# Side-chain replacements in an antibody Fv against adenosylcobinamide kinase

The target is adenosylcobinamide kinase from Eubacteriales.

Target sequence (residues cited without a prefix): MILVIGGYAAGKKEYVRSLGYQEKDFTTDPQEEKPVVYGLETLAAQAGEGWESLVPGLVEKEVVICQEVGSGVIPLEKEARQMREYTGRLCTALAEQADRVVRLFCGIPTIIKE

Starting Fv (heavy chain H: and light chain L:, each numbered sequentially): VH: QVQLVQSEAEVKKPGSSVKVSCKASGGSLIGFEVSWVRQAPGQGLEWMGGIDPLLDTTNYAQKFQGRVTITADKSTSTAYMELSSLRSEDTAVYYCARVKSRRGIGRAYYLAYWGQGTLVTVSS VL: DIQMTQSPSSLSASVGDRVTITCRASQSISKFLNWYQQKPGKAPKLLIYAASYLASGVPSRFSGSGSGTDFTLTISSLQPEDFATYYCQQSSSSTWTFGQGTKVEIK

A model of the two together, with the target as the first chain:
């Protein structure tokens, strides 16, 4: 699986399309038989403390898109901070099993080597 | 559900070249490393080389260095293997395989998805 | 290139037998050793990666062990569908190599 990470509007979906994936290949539901999963924030929020159970299914995908959480502004609400934490932990666990990690910054892709 | 689909069988004369194509169905090749492996009739598997299309790097087995060229076309998401100066000994089935790796176990690499194979026959 | 030597080159066995195939590398490859199964007329199929990790969908009767230069593939109870040729392959260096294969035949 290729893990694609980046901030808001960093061009993550456009980058994944450049790899040869089409709009029909994208889903927010990891149970669908589609190769590209996005919207990990919502998945992590729905799973809560059970976020680790998402990892096996996501690792089997072709591409997983994760929104990178900025370090600038910390949410005021406790629930929003917890969701940010779960998303970050999920993304870290996925990176351990990824074939490749690509980080997008201002639309510029960087392949993160080990 | 990723499937690798290769070009059709070919018959070639000695001294010519062959170019075999490989394309993914239900997935992509461009984001991943691709290897080429051949098997002569009744013989074992022989790794020829591989390409990483994102890093623009290639590696070739010593035996094929100078005769094999492995390329990828990002616009068509297609990998190619070209073998030149063909001899009768080059008669074989040629496979493409997409490489899978795991970062968390010291970056292990393995050939997880295989094409159906392309028979290349070299005869006069 | 790292040379890979399998033993035996062929064997005959009955359904239910425990089968062991060995693979030796000409230099240390750490744990970066894969096992493949191939049936006549078909592409190879991944069984084991990184010496001991079972590939998805592979029956638990298959197992792998070893590190460094000596590796083993074990089939705990041979089934009719397991009659095939088995290959080891190293991915430790930038150039990869297969063993010569081990043909497992019905006795």
């Amino acid at each position: 699986m290729i893990l694609v990470i980046g901030g808001y509007a960093a061009g993550k979906k456009e980058y994944v399309r450049s790899l040869g994936y089409q709009e029909k290949d994208f889903t927010t539901d990891p149970q669908e038989e589609k190769p590209v999963v996005y919207g990990l924030e919502t998945l992590a929020a729905q799973a809560g403390e059970g976020w680790e159970s998402l990892v096996p299914g996501l690792v089997e995908k072709e591409v997983v898109i994760c929104q990178e959480v900025g370090s600038g502004v910390i949410p005021l609400e406790k629930e929003a901070r917890q969701m940010r934490e779960y998303t970050g932990r999920l993304c870290t666990a996925l990176a351990e099993q990824a074939d490749r990690v690509v980080r997008l910054f201002c639309g510029i892709p960087t392949i993160i080597k080990e | 559900q990723v499937q690798l689909v290769q070009s059709e069988a070919e018959v070639k004369k000695p001294g010519s070249s062959v170019k075999v194509s490989c394309k993914a169905s239900g997935g992509s090749l461009i984001g991943f490393e691709v290897s080429w492996v051949r098997q002569a009739p009744g013989q074992g598997l022989e790794w020829m080389g591989g390409i990483d299309p994102l890093l623009d790097t290639t590696n070739y087995a010593q035996k094929f260095q100078g005769r094999v060229t492995i390329t990828a076309d990002k616009s068509t998401s297609t990998a190619y293997m070209e073998l030149s100066s063909l001899r009768s000994e080059d008669t074989a089935v040629y496979y493409c395989a997409r490489v899978k790796s795991r970062r968390g176990i010291g970056r292990a690499y393995y050939l997880a998805y295989w094409g159906q194979g392309t028979l290349v026959t070299v005869s006069s | 290139d790292i040379q890979m030597t399998q033993s035996p080159s062929s064997l005959s066995a009955s359904v239910g037998d425990r089968v062991t195939i060995t693979c030796r590398a000409s230099q240390s490859i750490s744990k970066f050793l894969n096992w493949y199964q191939q049936k006549p007329g078909k592409a190879p199929k991944l069984l084991i990666y990184a010496a001991s990790y079972l590939a998805s969908g592979v029956p638990s009767r298959f197992s792998g062990s070893g590190s460094g230069t000596d590796f083993t593939l074990t089939i705990s109870s041979l089934q009719p569908e397991d009659f095939a040729t088995y290959y080891c392959q190293q991915s430790s260096s930038s150039t990869w190599t297969f063993g010569q294969g081990t043909k497992v035949e019905i006795k």

All structures and effects on binding described here are computed predictions, not measurements.

## Variant 1

The first variant changes H:Ile105 to Leu and H:Tyr110 to Trp in CDR-H3, where neither original residue steadily contacts the target. Once these replacements are made, the predicted interaction is strengthened, and this becomes the working design.

Neither new residue makes steady contact either, but H:Ile30 now packs against Leu19, and H:Arg103 gains a hydrogen bond between its backbone and that of Ala98. The benefit is probably indirect, perhaps through loop shape.

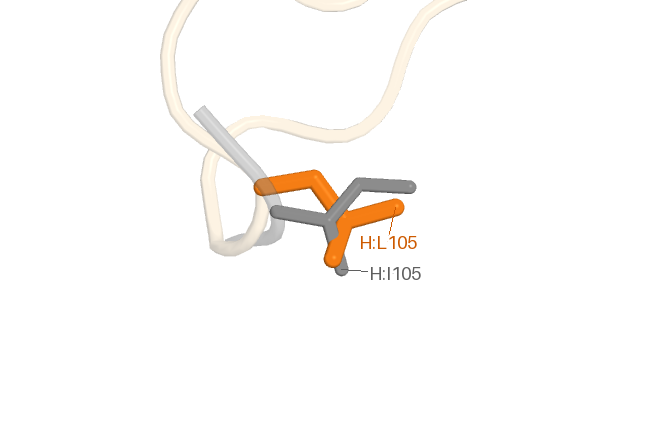
H:Ile105 to Leu, with the old side chain gray and the new one orange; target residues, blue in other close-ups, are too distant to appear. The close-ups each come from a single predicted structure, whose polar contacts are dashed; the text counts only contacts that most of the models share.

## Variant 2

In CDR-H1, the replacements are H:Ser28 to Thr and H:Gly31 to Val. The serine hydrogen-bonds to the Leu19 backbone, rests against Tyr21, and bonds through its own backbone to Tyr21 and Glu62. The glycine backbone bonds to Arg100. Taken as a pair, the replacements appear to disfavor predicted binding strongly and are dropped.

H:Thr28 loses the Leu19 bond, and H:Val31 meets Ile2. H:Phe32 leaves Ile2 and Asp99, while H:Arg98 loses its salt bridge to Glu62. The branched side chains may shift the loop.

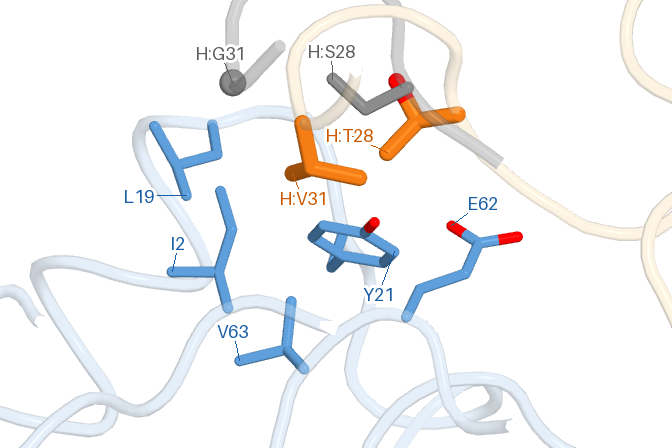
H:Ser28 to Thr and H:Gly31 to Val, with Ile2, Leu19, Tyr21 and Glu62.

## Variant 3

This variant changes H:Arg102 to Ile, H:Tyr109 to Lys and L:Ser91 to Thr. Only the arginine, in CDR-H3, has a steady target partner, Gln97. What the combination does is boost predicted binding, making it the working design.

H:Ile102 still packs against Gln97, and the other two remain without steady contacts. Isoleucine may offer that packing with less flexibility to lose, but the contacts do not explain the gain.

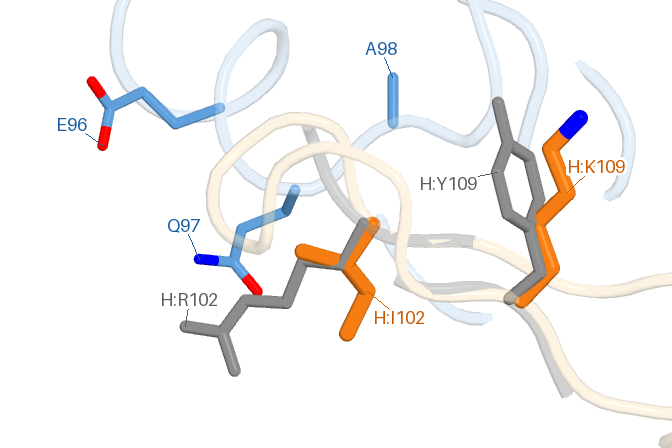
H:Arg102 to Ile and H:Tyr109 to Lys, with Glu96, Gln97 and Ala98.

## Variant 4

Next come H:Phe32 to Pro and H:Arg103 to Lys. The phenylalanine lies against Ile2, Glu62 and Asp99. The arginine hydrogen-bonds to the backbones of Ala95 and Ala98 and packs against Ala98, Arg100, Val101 and Glu114. The predicted consequence is that binding worsens greatly, so the working design stands.

No reliable bound arrangement emerges. Proline removes an aromatic surface and lysine lacks arginine's broad guanidinium group; either loss could be responsible.

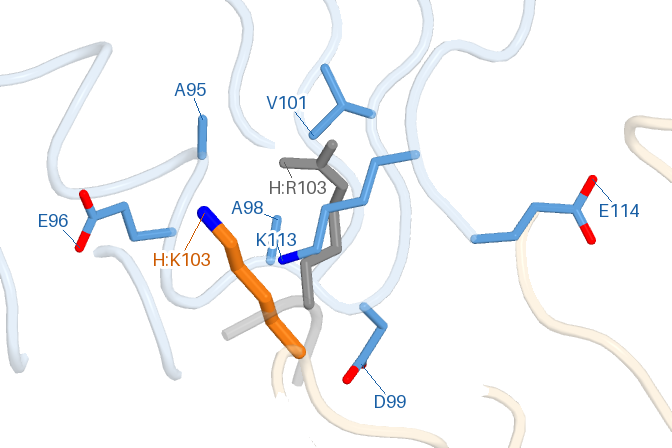
H:Arg103 to Lys, with Ala95, Ala98, Val101 and Glu114.

## Variant 5

Here H:Gly26 to Ser and H:Ser101 to Leu accompany H:Arg103 to Lys. The glycine grazes Pro35 and Glu62, the serine hydrogen-bonds with Asp99 through both backbone and side chain, and the arginine reaches between Ala95 and Glu114. Once the replacements are made, the modelled interaction is severely undermined, and none is kept.

H:Ser26 has no steady partner. H:Leu101 packs against Asp99 and keeps the backbone bond, but has no hydroxyl to offer. H:Lys103 retains only Glu114, and H:Ile102 leaves Gln97. CDR-H3 has probably lost much of its anchoring.

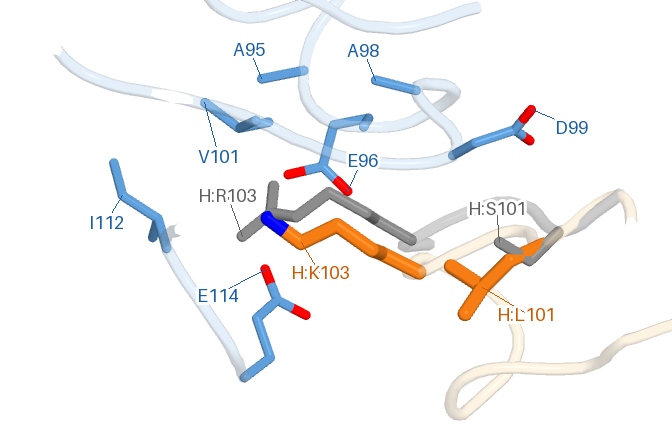
H:Arg103 to Lys and H:Ser101 to Leu, with Ala95, Ala98, Asp99 and Glu114.

## Variant 6

The replacements are H:Ser28 to Ala, H:Phe32 to Leu and H:Lys100 to Leu. The serine bonds to Leu19, the phenylalanine covers Ile2, and the lysine forms a salt bridge with Asp99. Taken together, they appear to disfavor computed binding heavily and are set aside.

The Fv cannot be placed with confidence. Removing a hydroxyl, a ring and a charge at once plausibly weakens several attachment points.

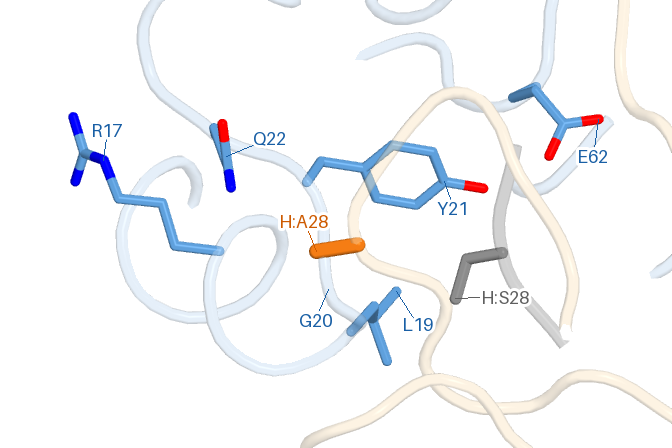
H:Ser28 to Ala, laid onto the earlier design's pose near Leu19, Tyr21 and Glu62.

## Variant 7

This variant combines H:Ser28 to Thr, H:Ser101 to Pro and H:Arg103 to Tyr. The original side chains hydrogen-bond to the backbones of Leu19, Asp99 and Ala95, respectively. What the set does is sharply reduce predicted binding, leaving the working design unchanged.

The binding geometry is uncertain. Proline lacks both serine's hydroxyl and its backbone NH, which may disrupt pairing with Asp99, although the other replacements could matter as much.

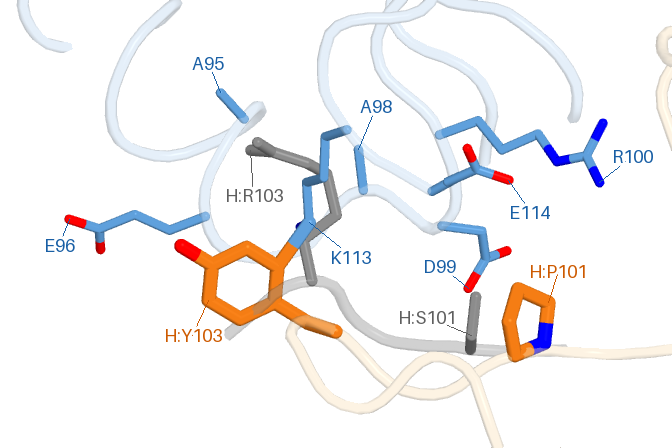
H:Arg103 to Tyr and H:Ser101 to Pro, with Ala95, Ala98, Asp99 and Glu114.

## Variant 8

Each heavy-chain CDR receives a replacement: H:Gly27 to Met, H:Leu55 to Ile and H:Arg103 to Trp. The glycine brushes Tyr21 and Glu62, the leucine touches Ile111, and the arginine's partners include Ala95 and Val101. The computed consequence is much weaker binding, and the variant is discarded.

H:Met27 meets Glu62 while H:Val2 loses it, and H:Ile55 trades Ile111 for Glu114. H:Trp103 keeps the Ala98 backbone bond but packs against Lys113 instead, and H:Ile102 leaves Gln97. The rigid indole seems unable to reproduce arginine's fit.

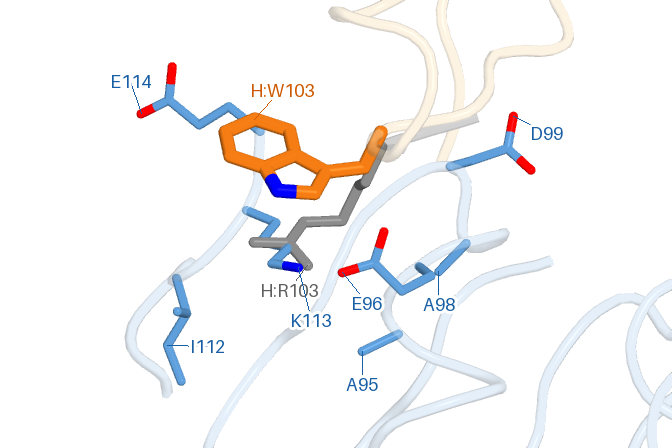
H:Arg103 to Trp, with Ala95, Ala98, Lys113 and Glu114.

## Variant 9

The changes are H:Asp52 to Ser in CDR-H2 and H:Arg98 to Gly in CDR-H3. The original residues form salt bridges with the target's Arg100 and Glu62, respectively. Once both are replaced, the predicted interaction is greatly undermined, so the originals stay.

No dependable pose results. Neither neutral residue can form a salt bridge, suggesting that at least one of these charge pairs matters.

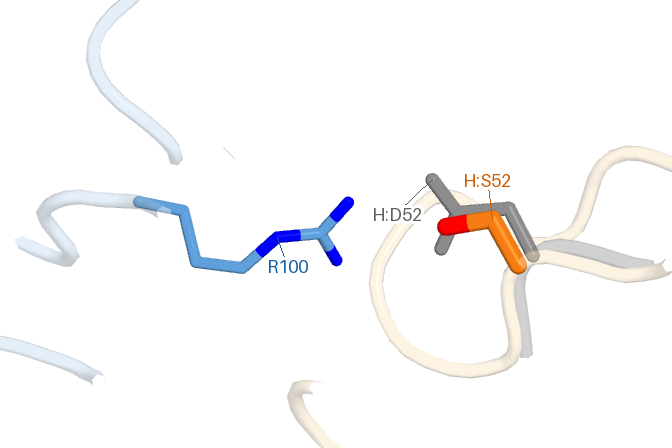
H:Asp52 to Ser, laid onto the earlier design's pose beside Arg100.

## Variant 10

This variant changes H:Gly27 to Arg and H:Ile102 to Tyr. The glycine lightly touches Tyr21 and Glu62, and the isoleucine rests on Gln97. Taken jointly, the replacements appear to disfavor modelled binding strongly and are not retained.

H:Tyr102 keeps Gln97, while H:Arg27 reaches Pro35 and forms a salt bridge with Glu62. However, H:Ser28 loses its bond to Glu62, and H:Arg98 and H:Lys100 lose their salt bridges. The new arginine may compete for a glutamate that is already engaged.

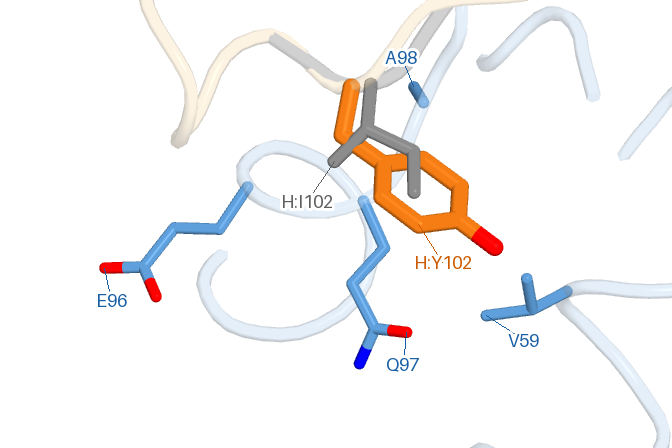
H:Ile102 to Tyr, with Glu96, Gln97 and Ala98.

## Variant 11

The replacements are H:Ser28 to Lys and H:Gly106 to Lys. The serine contacts Leu19, Tyr21 and Glu62, whereas the CDR-H3 glycine only skims Glu114. What the lysines do is reduce predicted binding drastically, and both are dropped.

The complex is too uncertain to assign contacts. Lysine may be too long for the serine's site, or CDR-H3 may need the glycine's flexibility.

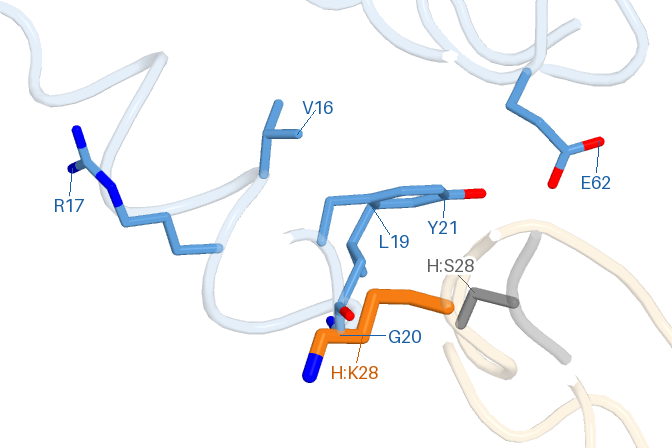
H:Ser28 to Lys, laid onto the earlier design's pose near Leu19, Tyr21 and Glu62.

## Variant 12

Here H:Ser28 to Met is paired with H:Lys100 to Tyr, replacing the side chains that bond to Leu19 and Asp99. Binding is predicted to worsen greatly as a consequence, and the working design remains.

No trustworthy placement is found. Methionine cannot donate serine's hydrogen bond, and tyrosine cannot balance aspartate's charge, so both may contribute.

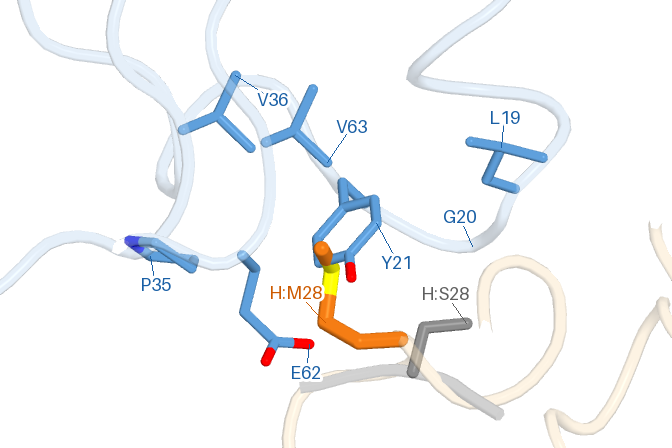
H:Ser28 to Met, laid onto the earlier design's pose near Leu19, Tyr21, Pro35 and Glu62.

## Variant 13

This variant changes H:Gly31 to Val, L:Thr91 to Ser and L:Trp96 to Tyr. The glycine grazes Ile2, Leu19 and Arg100; the CDR-L3 residues have no steady target contacts. Once these changes are made, the computed interaction is severely undermined, and none carries forward.

H:Val31 packs against Ile2 and Leu19, and H:Arg107 gains a salt bridge to Glu114. Yet H:Val2 and H:Arg98 lose Glu62, and H:Arg103 stops packing against Ala98. Variant 2 also loses the H:Arg98 bridge, suggesting that valine here displaces the surrounding interface.

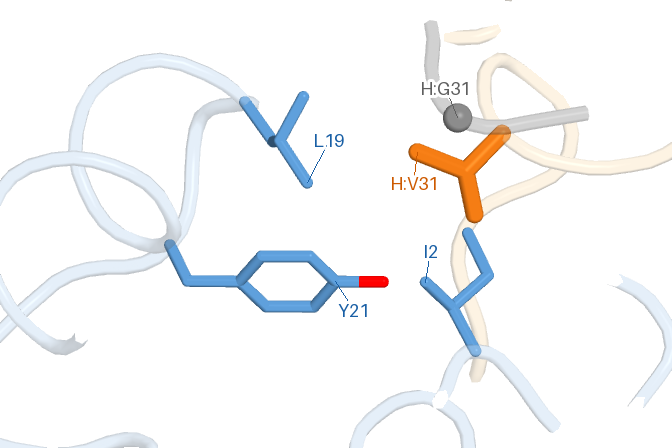
H:Gly31 to Val, with Ile2, Leu19 and Tyr21.

## Variant 14

The replacements are H:Gly26 to Ser, H:Ser28 to Asn and H:Gly104 to Ile. H:Gly26 brushes Pro35 and Glu62, H:Ser28 engages Leu19, Tyr21 and Glu62, and H:Gly104 pairs backbones with Glu96. Taken as a group, they appear to disfavor predicted binding and are not adopted.

H:Asn28 preserves the serine's contacts, and H:Ile104 keeps its bond while adding packing against Glu96. H:Ser26 makes no steady contact, and H:Val2 loses Glu62. The preserved hydrogen bonds may explain why the decline is smaller than in other variants at H:28.

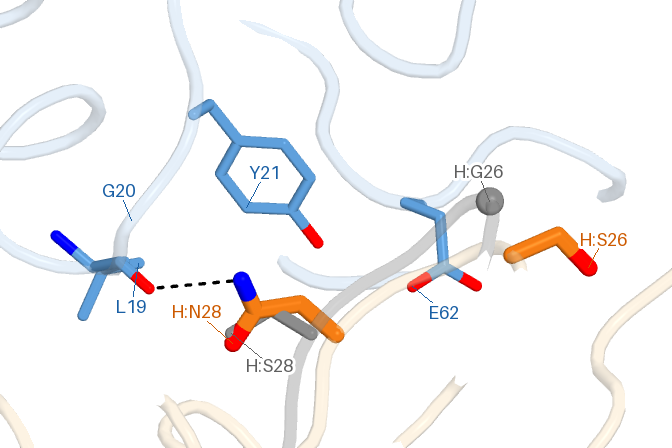
H:Ser28 to Asn and H:Gly26 to Ser, with Leu19, Gly20, Tyr21 and Glu62.

## Variant 15

This variant changes H:Val99 to Leu, H:Ile102 to Arg and L:Phe32 to Tyr. The valine just reaches Asp99, the isoleucine contacts Gln97, and the CDR-L1 phenylalanine has no steady target partner. What the combination does is reduce expected binding sharply, so it is set aside.

No clear pose is available to explain the result. Arginine at H:102 is compatible with the earlier complexes, so its return alone seems an unlikely cause.

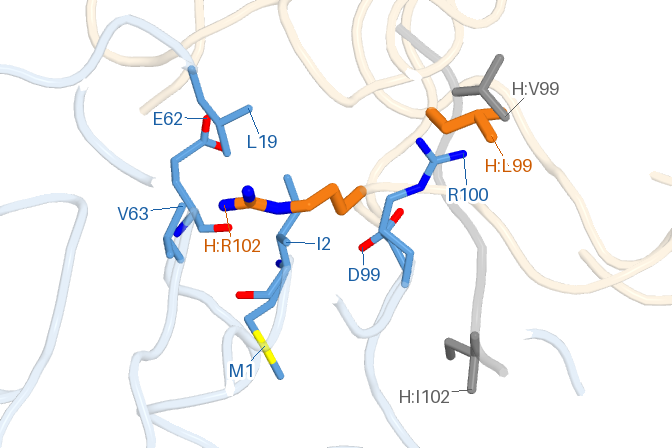
H:Ile102 to Arg and H:Val99 to Leu, laid onto the earlier design's pose with Ile2, Glu62, Asp99 and Arg100.

## What the target wants from a binder

The best design is variant 3, predicted to bind far better than the start. It carries H:Ile102, H:Leu105, H:Lys109, H:Trp110 and L:Thr91.

Final sequence: VH: QVQLVQSEAEVKKPGSSVKVSCKASGGSLIGFEVSWVRQAPGQGLEWMGGIDPLLDTTNYAQKFQGRVTITADKSTSTAYMELSSLRSEDTAVYYCARVKSIRGLGRAKWLAYWGQGTLVTVSS VL: DIQMTQSPSSLSASVGDRVTITCRASQSISKFLNWYQQKPGKAPKLLIYAASYLASGVPSRFSGSGSGTDFTLTISSLQPEDFATYYCQQTSSSTWTFGQGTKVEIK

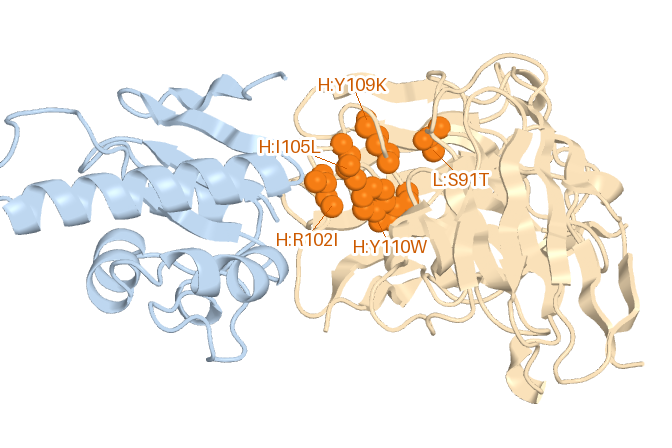
The final complex, with the target pale blue, the binder pale orange and side chains that differ from the start as orange spheres.

The predictions favor a heavy-chain interface with complementary charges: H:Asp52 opposite Arg100, H:Arg98 opposite Glu62, and H:Lys100 opposite Asp99. They also favor hydrogen bonds to the target's backbone, from small polar side chains at H:28 and H:101, arginine at H:103, and the main chain of H:Gly104. Nonpolar packing completes the site, with H:Phe32 on Ile2, H:Ile30 on Leu19, H:Leu54 and H:Leu55 on Ile111, and H:Ile102 on Gln97.

The predictions argue against enlarging the glycines at H:26, H:27 and H:31, neutralizing the salt bridges, crowding Glu62, or putting lysine or an aromatic residue at H:103. Because every variant combines replacements, these preferences remain inferences. The predicted gains come from keeping the central contacts intact while changing residues that mostly lie outside them.